Side-chain substitutions in a minibinder against a Niabella DUF2931 family protein

The target is a DUF2931 family protein from Niabella, possibly a single domain of it.

Target sequence: MSKIYFLIALGIIILPGCKKDKPEPDRCKNCRIAYKPNVYLYPLKETDLQVELSFPLGGSVIASIPAYHTGWKVRVAPSGKIDGQYDYLFYESQQPDNWQKNAGHVVSRDSLQQFFETDMAACQFKPKEISDFINYWIPRLKEAPYYAVYPQEKSIIDKLIRLHFSEQPDAVLRLFYLVKALDRPIKLSPYNKRETVLRHGFHVAEWGVILEP

Starting minibinder: NAEEIRSLISQLIPAYQELQEAEAEAGGNPTEAEKRQMRLLIDYMEDLLRRLPDAMADHFMEEMRQQ

A model of the two together, with the target as the first chain:
């Protein structure tokens, strides 16, 4: 039996995923989980960097790779390689549900990949950053025939999850999507506002997903 | 494509080591925090392995089992 089956079986038996464990009592009322925000770091030179998260309205990091502890302390190459091993930092967090749900797009399951590729490219994400998002999220968004997708840009994310760096980046691009499974299309006001980010110098990019029940 | 494969492997190795360490530290009765972390590591590794050709994913797992 390959280690892939052993890993899956071990995870199913010991860690069957969130569905099999009852949710713990939530001390943050109306909290949502931000799933797998990926943080990409591109300094101008190889540097030792501290990266921290704070939660202005409450919340916390609940999982991370590499381990967050009290903040990441890493060595980052200009290519974005972290400690010679990682292409990005990532985490899961919980924080209040103060995400915007006023404007978004209804997207069929079969159009999700093209939607994300187009929208993320328009927001100046690099092809590798987009590919990582697609490879992780598209397989996880197959359950429903439609999805409501509500973009969350830096001005909203910063109010809920704030990034801190020991050396200030010249540019920080942040884009999360709040995603809700739908059985049928609904009417939404289209999301038209885009924050302009010119990626230059020491630049950072982050994407993530909030799943709406 | 060779560069993408090398990148996937370079991410898999430390994730596997971290999962082994987390399992050893947690023992037979992990806390909820330990379960969340191990789930994240497993999900991450499964995604990376899915992006590899099946033969290469099998080879990676065989190499890790023998170490």
């Amino acid at each position: 039996m390959s280690k892939i089956y052993f890993l899956i079986a071990l995870g199913i038996i010991i860690l069957p995923g969130c569905k099999k464990d009852k949710p713990e009592p939530d001390r943050c009322k109306n909290c949502r989980i931000a799933y797998k925000p990926n943080v990409y770091l591109y300094p101008l030179k190889e540097t030792d960097l501290q990266v921290e998260l704070s939660f202005p309205l409450g919340g916390s990091v609940i999982a991370s790779i590499p381990a967050y502890h009290t903040g990441w302390k890493v060595r980052v190459a200009p290519s974005g390689k972290i400690d010679g091993q990682y292409d990005y930092l990532f985490y899961e967090s919980q924080q209040p549900d103060n995400w915007q749900k006023n404007a978004g797009h209804v997207v069929s399951r079969d159009s999700l990949q093209q939607f994300f590729e187009t929208d993320m490219a328009a927001c100046q994400f690099k092809p590798k950053e987009i590919s990582d998002f697609i490879n992780y999220w598209i397989p996880r968004l197959k359950e429903a025939p439609y999805y409501a997708v509500y973009p969350q840009e830096k001005s909203i994310i910063d109010k809920l999850i704030r990034l801190h760096f020991s050396e200030q980046p010249d540019a920080v691009l942040r884009l999360f999507y709040l995603v809700k499974a739908l059985d049928r299309p609904i009417k939404l006001s289209p999301y038209n506002k885009r924050e302009t980010v010119l990626r230059h110098g020491f630049h950072v990019a982050e994407w993530g997903v909030i799943l709406e029940p | 494509n060779a560069e993408e494969i090398r990148s996937l492997i370079s991410q898999l190795i430390p994730a596997y080591q971290e999962l082994q360490e987390a399992e050893a530290e947690a023992g037979g009765n992990p806390t909820e925090a330990e379960k969340r972390q191990m789930r994240l590591l497993i999900d991450y590794m499964e995604d990376l392995l899915r992006r590899l050709p099946d033969a290469m994913a099998d080879h990676f797992m065989e190499e890790m089992r023998q170490q």

All structures and effects described here come from computational prediction, not from measurement.

The first candidate combines P14V and L41T and, modelled with the target, appears to be a stronger binder. Pro14, in the binder's first helix, rests against the target's Gln85 and Tyr86, which valine only grazes. In the second helix, Thr41 keeps the packing that leucine had on the target's Ile65. Since contacts are lost overall, they do not explain the gain. Removing a proline may steady the helix, but neither substitution is tested alone. Both are carried forward in the running best.

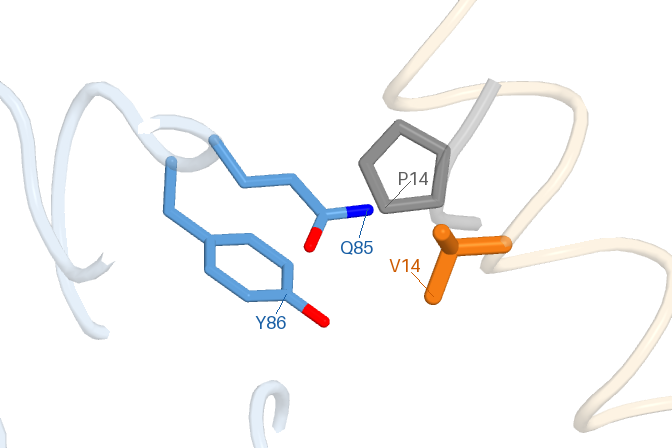
P14V beside the target's Gln85 and Tyr86, with the old side chain in gray, the new one in orange and target residues in blue. Only one of the repeated predictions is pictured each time, with dashes for its possible hydrogen bonds; the discussion ignores those that don't recur across predictions.

The calculations indicate that E32D is neutral toward complex formation. The binder's Glu32 packs on the target's Glu24 and hydrogen-bonds to it through the backbone. Aspartate loses that bond but retains the packing and the proximity of two negative charges. The running best is unchanged.

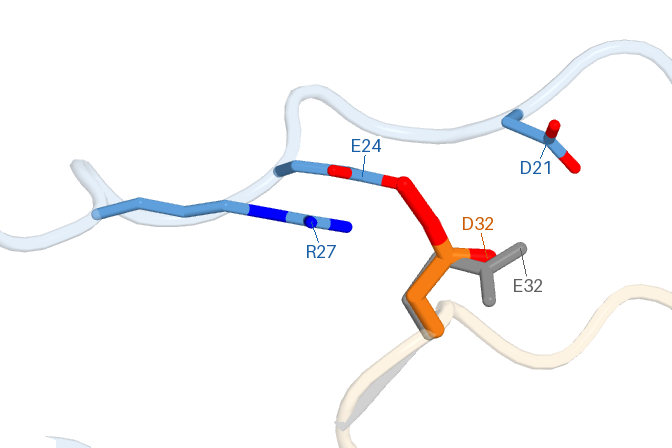
E32D with the target's Asp21, Glu24 and Arg27.

With Q37N and D58T together, predicted binding weakens. Asn37, like the glutamine it replaces, packs on the target's Ala63 and hydrogen-bonds to the backbone of Ser64. Position 58, in the third helix, loses only a faint contact with the target's Met1, while the binder's Asp47 regains a salt bridge to the target's Arg140. These contacts offer no clear cause, and the pair is dropped.

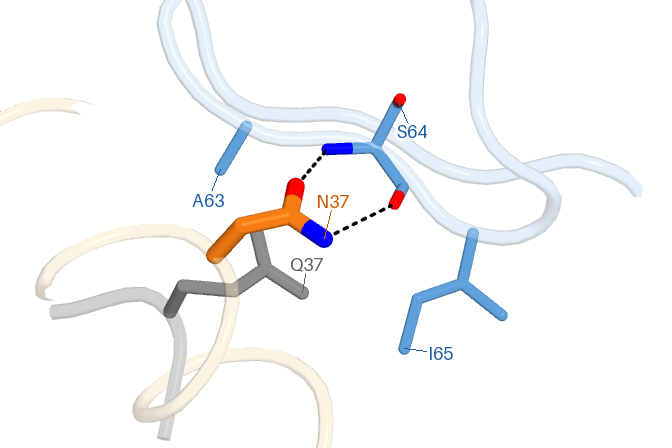
Q37N with the target's Ala63, Ser64 and Ile65.

Under R51F, computed affinity falls sharply. In the running best, the binder's Arg51 forms a salt bridge with the target's Asp87, although it also lies near the positive Lys128. The phenylalanine variant cannot be placed reliably on the target, so its contacts are unknown. An uncharged ring presumably cannot stand in for arginine on this polar surface, and Arg51 stays.

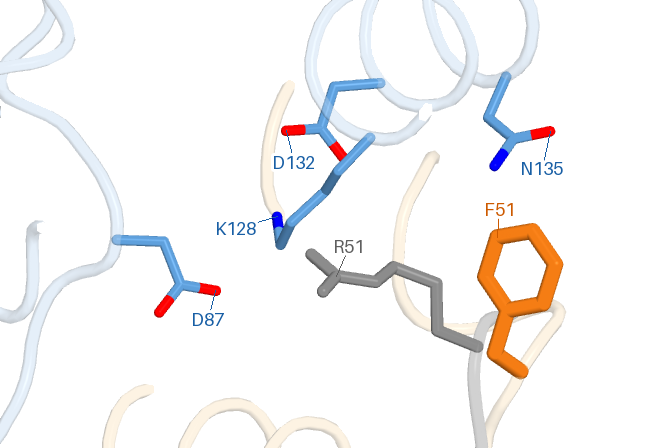
R51F, laid onto the earlier design's pose, with the target's Asp87, Lys128, Asp132 and Asn135.

The modelled A26V variant seems no different as a binder. Neither alanine nor valine at this first-helix position makes lasting contact with the target. A hydrogen bond appears elsewhere, between the binder's Ser10 and the target's Gln85, without evident benefit, and the substitution is not kept.

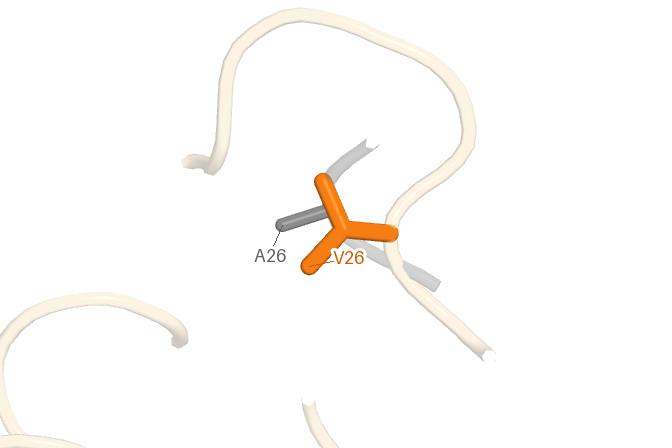
A26V, with no target residue near enough to be drawn.

D43I is calculated to disfavor complex formation. The binder's Asp43, in the second helix, forms a salt bridge with the target's Arg140, whereas isoleucine packs on the nearby Tyr136. That packing, even with new contacts elsewhere, apparently does not repay the lost charge pair. Aspartate is retained.

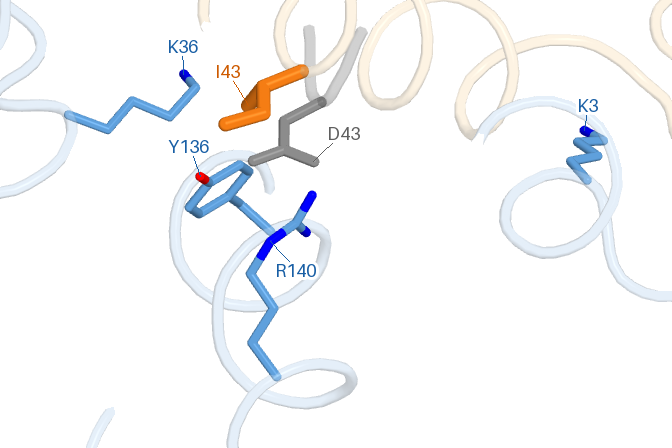
D43I with the target's Lys3, Lys36, Tyr136 and Arg140.

With N29D and K35R, predicted binding holds steady. Asn29, in a binder loop, packs on the target's Cys18 and Lys20 and hydrogen-bonds to the backbone of Lys19. Aspartate keeps none of this. At position 35, lysine's glancing contacts along the same stretch give way to arginine packing on the target's Gly17. Either these contacts matter little or the losses and gains cancel, and neither substitution is adopted.

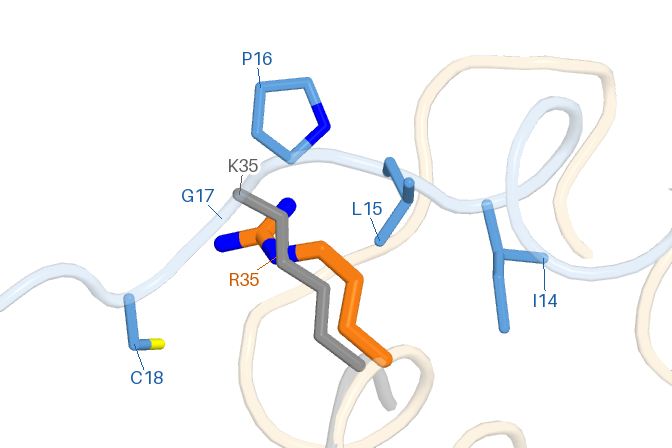
K35R with the target's Ile14, Leu15, Pro16, Gly17 and Cys18.

Under L40F, predicted affinity rises. Leu40, in the binder's second helix, lies on the target's strand residues Ala63, Ser64, Ile65, Phe90 and Glu92. Phenylalanine keeps these partners and also reaches Tyr91, as the binder shifts and its Ser10 gains a hydrogen bond to the target's Gln85. The broad ring probably covers this partly hydrophobic surface more fully. This candidate becomes the running best.

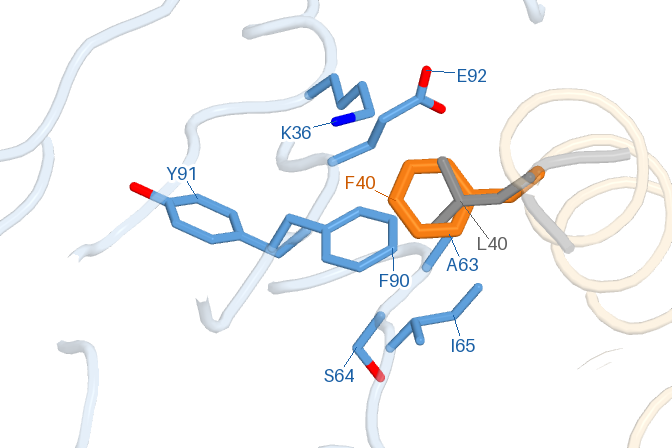
L40F with the target's Lys36, Ala63, Ser64, Ile65, Phe90, Tyr91 and Glu92.

In the modelled complex, the E18D variant appears to bind more strongly. Glu18, in the binder's first helix, hydrogen-bonds to the target's Tyr86, which the shorter aspartate scarcely reaches. The contacts leave this improvement unexplained. Asp18 joins the running best.

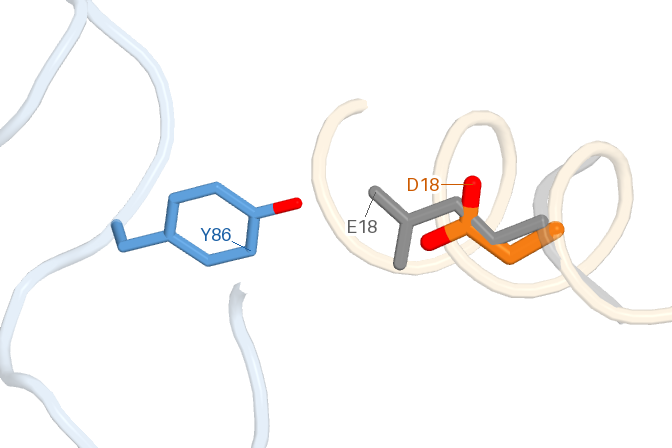
E18D beside the target's Tyr86.

The calculations indicate that F40T strongly disfavors complex formation. Threonine still packs on the target's Ala63 and Phe90 and adds a hydrogen bond to Glu92, but it gives up the ring's contacts with Lys36, Ser64, Ile65 and Tyr91. The binder's Thr41 also loses hold of Ile65. Taken with the leucine result, this suggests that broad nonpolar coverage matters more here than a hydrogen bond. Phe40 remains.

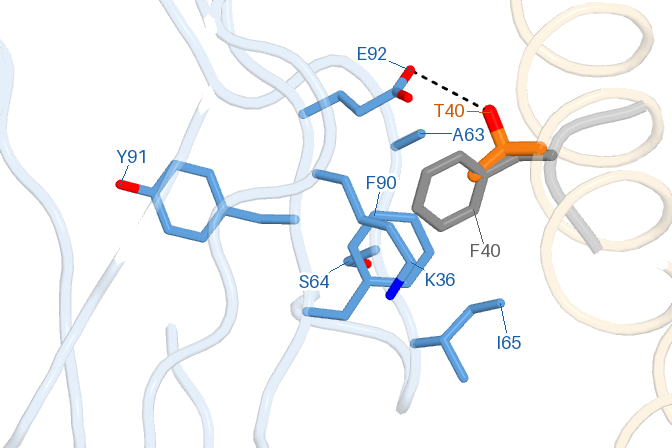
F40T with the target's Lys36, Ala63, Ser64, Ile65, Phe90, Tyr91 and Glu92.

With P30V, predicted binding weakens greatly. Pro30, in the loop before the binder's second helix, only brushes the target's Leu15, and valine makes no stable contact. The binder nevertheless moves, and its Ser7 and Ser10 lose hydrogen bonds to the target's Lys81 and Gln85. Proline restricts the backbone, so it may act by setting the shape of the loop. The substitution is discarded.

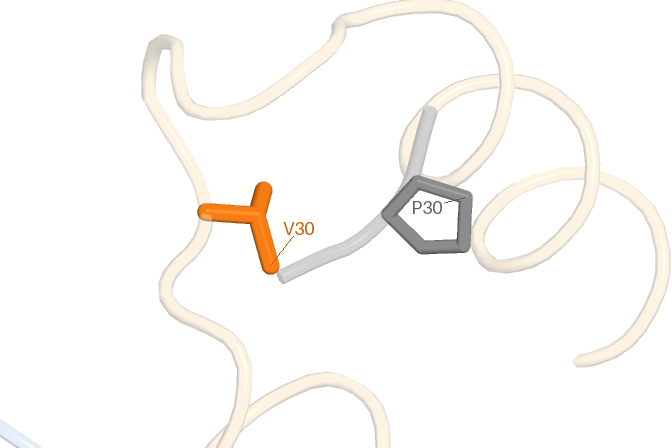
P30V, with the old binder laid onto the new pose and no target residue near enough to be drawn.

Under Y44H, computed affinity holds steady. Histidine packs on the target's Ile65 and Phe90 just as the binder's Tyr44 does, suggesting that a smaller ring can serve. Elsewhere, the Ser7 and Ser10 hydrogen bonds disappear, while the binder's Val14 and Asp43 gain packing on the target's Tyr86 and Tyr136, respectively. The running best keeps tyrosine.

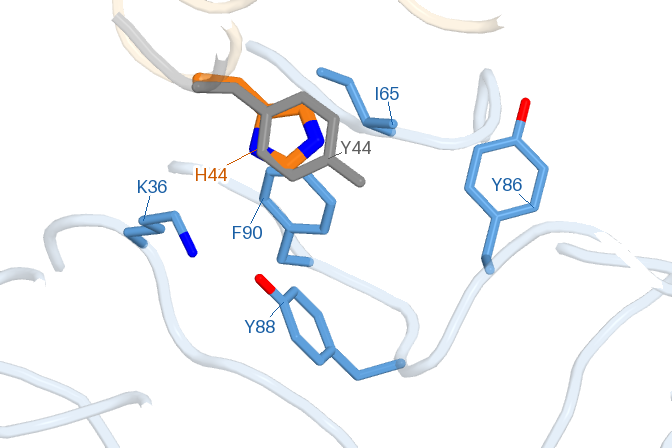
Y44H with the target's Lys36, Ile65, Tyr86, Tyr88 and Phe90.

A candidate carrying E21A and Y44H seems, in the model, to bind about as well as the running best. Position 21, in the first helix, has no persistent target contact as glutamate or alanine, and His44 again rests on the target's Ile65 and Phe90. Removing the charge thus appears to add nothing, and the pair is set aside.

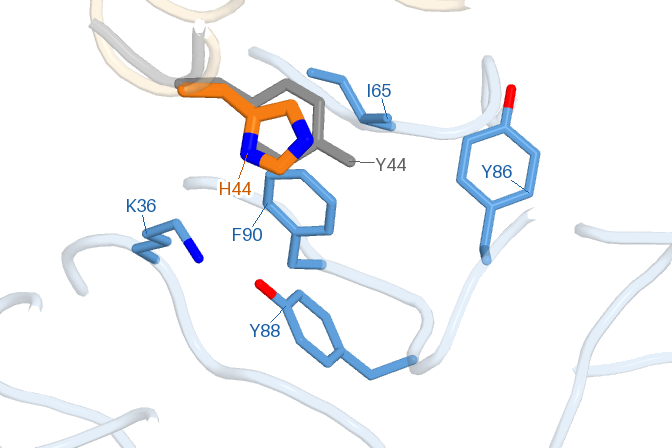
Y44H in the candidate also carrying E21A, with the target's Lys36, Ile65, Tyr86, Tyr88 and Phe90.

P30K is calculated to disfavor complex formation severely. Lysine loses proline's light touch on the target's Leu15 and finds no other partner. The binder shifts, and a salt bridge from its Asp47 to the target's Arg140 does not rescue it. Because a branched nonpolar residue and a flexible charged one fare similarly, the loss of proline itself is the likely cause. Pro30 stays.

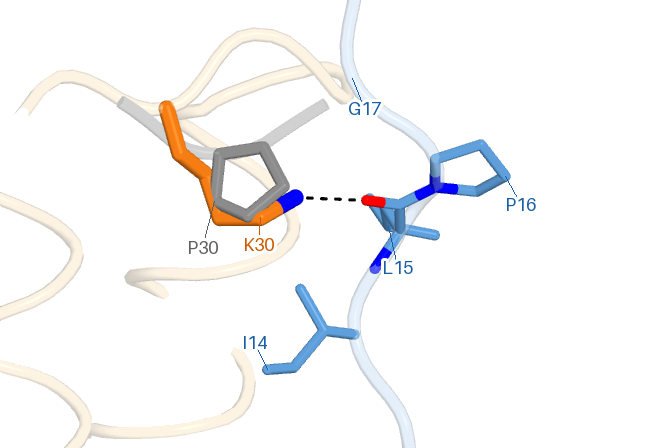
P30K with the target's Ile14, Leu15, Pro16 and Gly17.

With Q11K and Y44H together, predicted binding is essentially unchanged. In the running best, Gln11 of the first helix barely meets the target's Gln85 and Asp87, whereas lysine forms a salt bridge with Asp87. His44 keeps its usual packing, and the Ser7 and Ser10 hydrogen bonds are lost as other contacts form. The combination is not adopted.

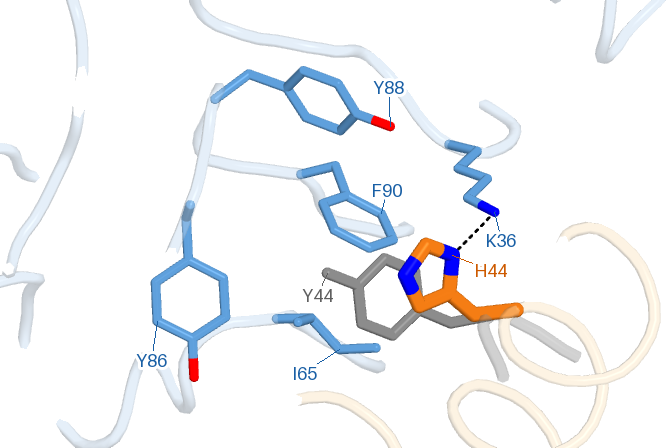
Y44H in the candidate also carrying Q11K, with the target's Lys36, Ile65, Tyr86, Tyr88 and Phe90.

Under Q11K alone, predicted affinity goes up. The binder's Lys11 again pairs with the target's Asp87. This salt bridge plausibly outweighs both the nearness of the target's positive Lys81 and the loss of Ser7's hydrogen bond to it. Comparison with the preceding candidate suggests that His44, though neutral by itself, masks the benefit. Q11K is kept.

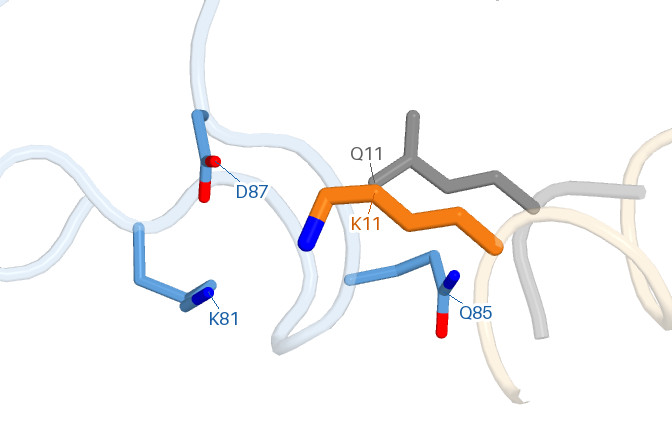
Q11K with the target's Lys81, Gln85 and Asp87.

This candidate is the best overall. It carries Q11K, P14V, E18D, L40F and L41T, has a confidently modelled interface, and is predicted to bind far better than the starting design.

Final sequence: NAEEIRSLISKLIVAYQDLQEAEAEAGGNPTEAEKRQMRFTIDYMEDLLRRLPDAMADHFMEEMRQQ

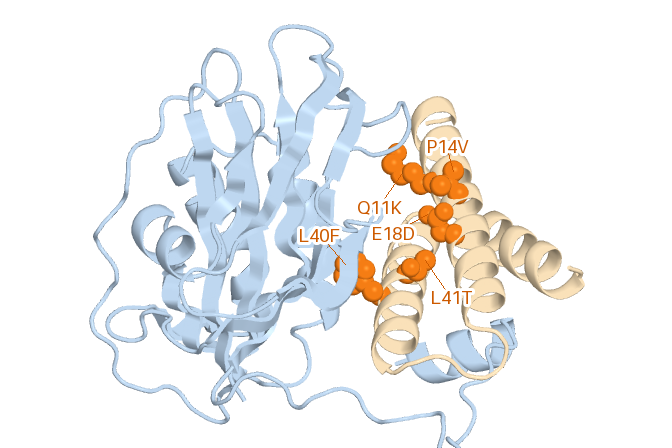
The final complex, with the target in pale blue, the binder in pale orange and side chains that differ from the start as orange spheres.

For this target, the predictions favor a binder whose second helix lays a large aromatic residue at position 40 across the strand surface around the target's Ala63, Ile65, Phe90 and Tyr91. A second ring at position 44 packs on Ile65 and Phe90, with tyrosine preferred when Lys11 is present. Complementary charges accompany this core: the binder's Asp43 pairs with the target's Arg140, Lys11 with Asp87, and Arg51 with Asp132 in the final model. Proline is favored at position 30, probably for backbone shape. Asp18 and the Val14 and Thr41 pair are also favored, for reasons the contacts do not reveal. The predictions argue against a small polar residue at position 40, hydrophobic replacements for Asp43 or Arg51, loss of Pro30, and the combination of Q37N with D58T.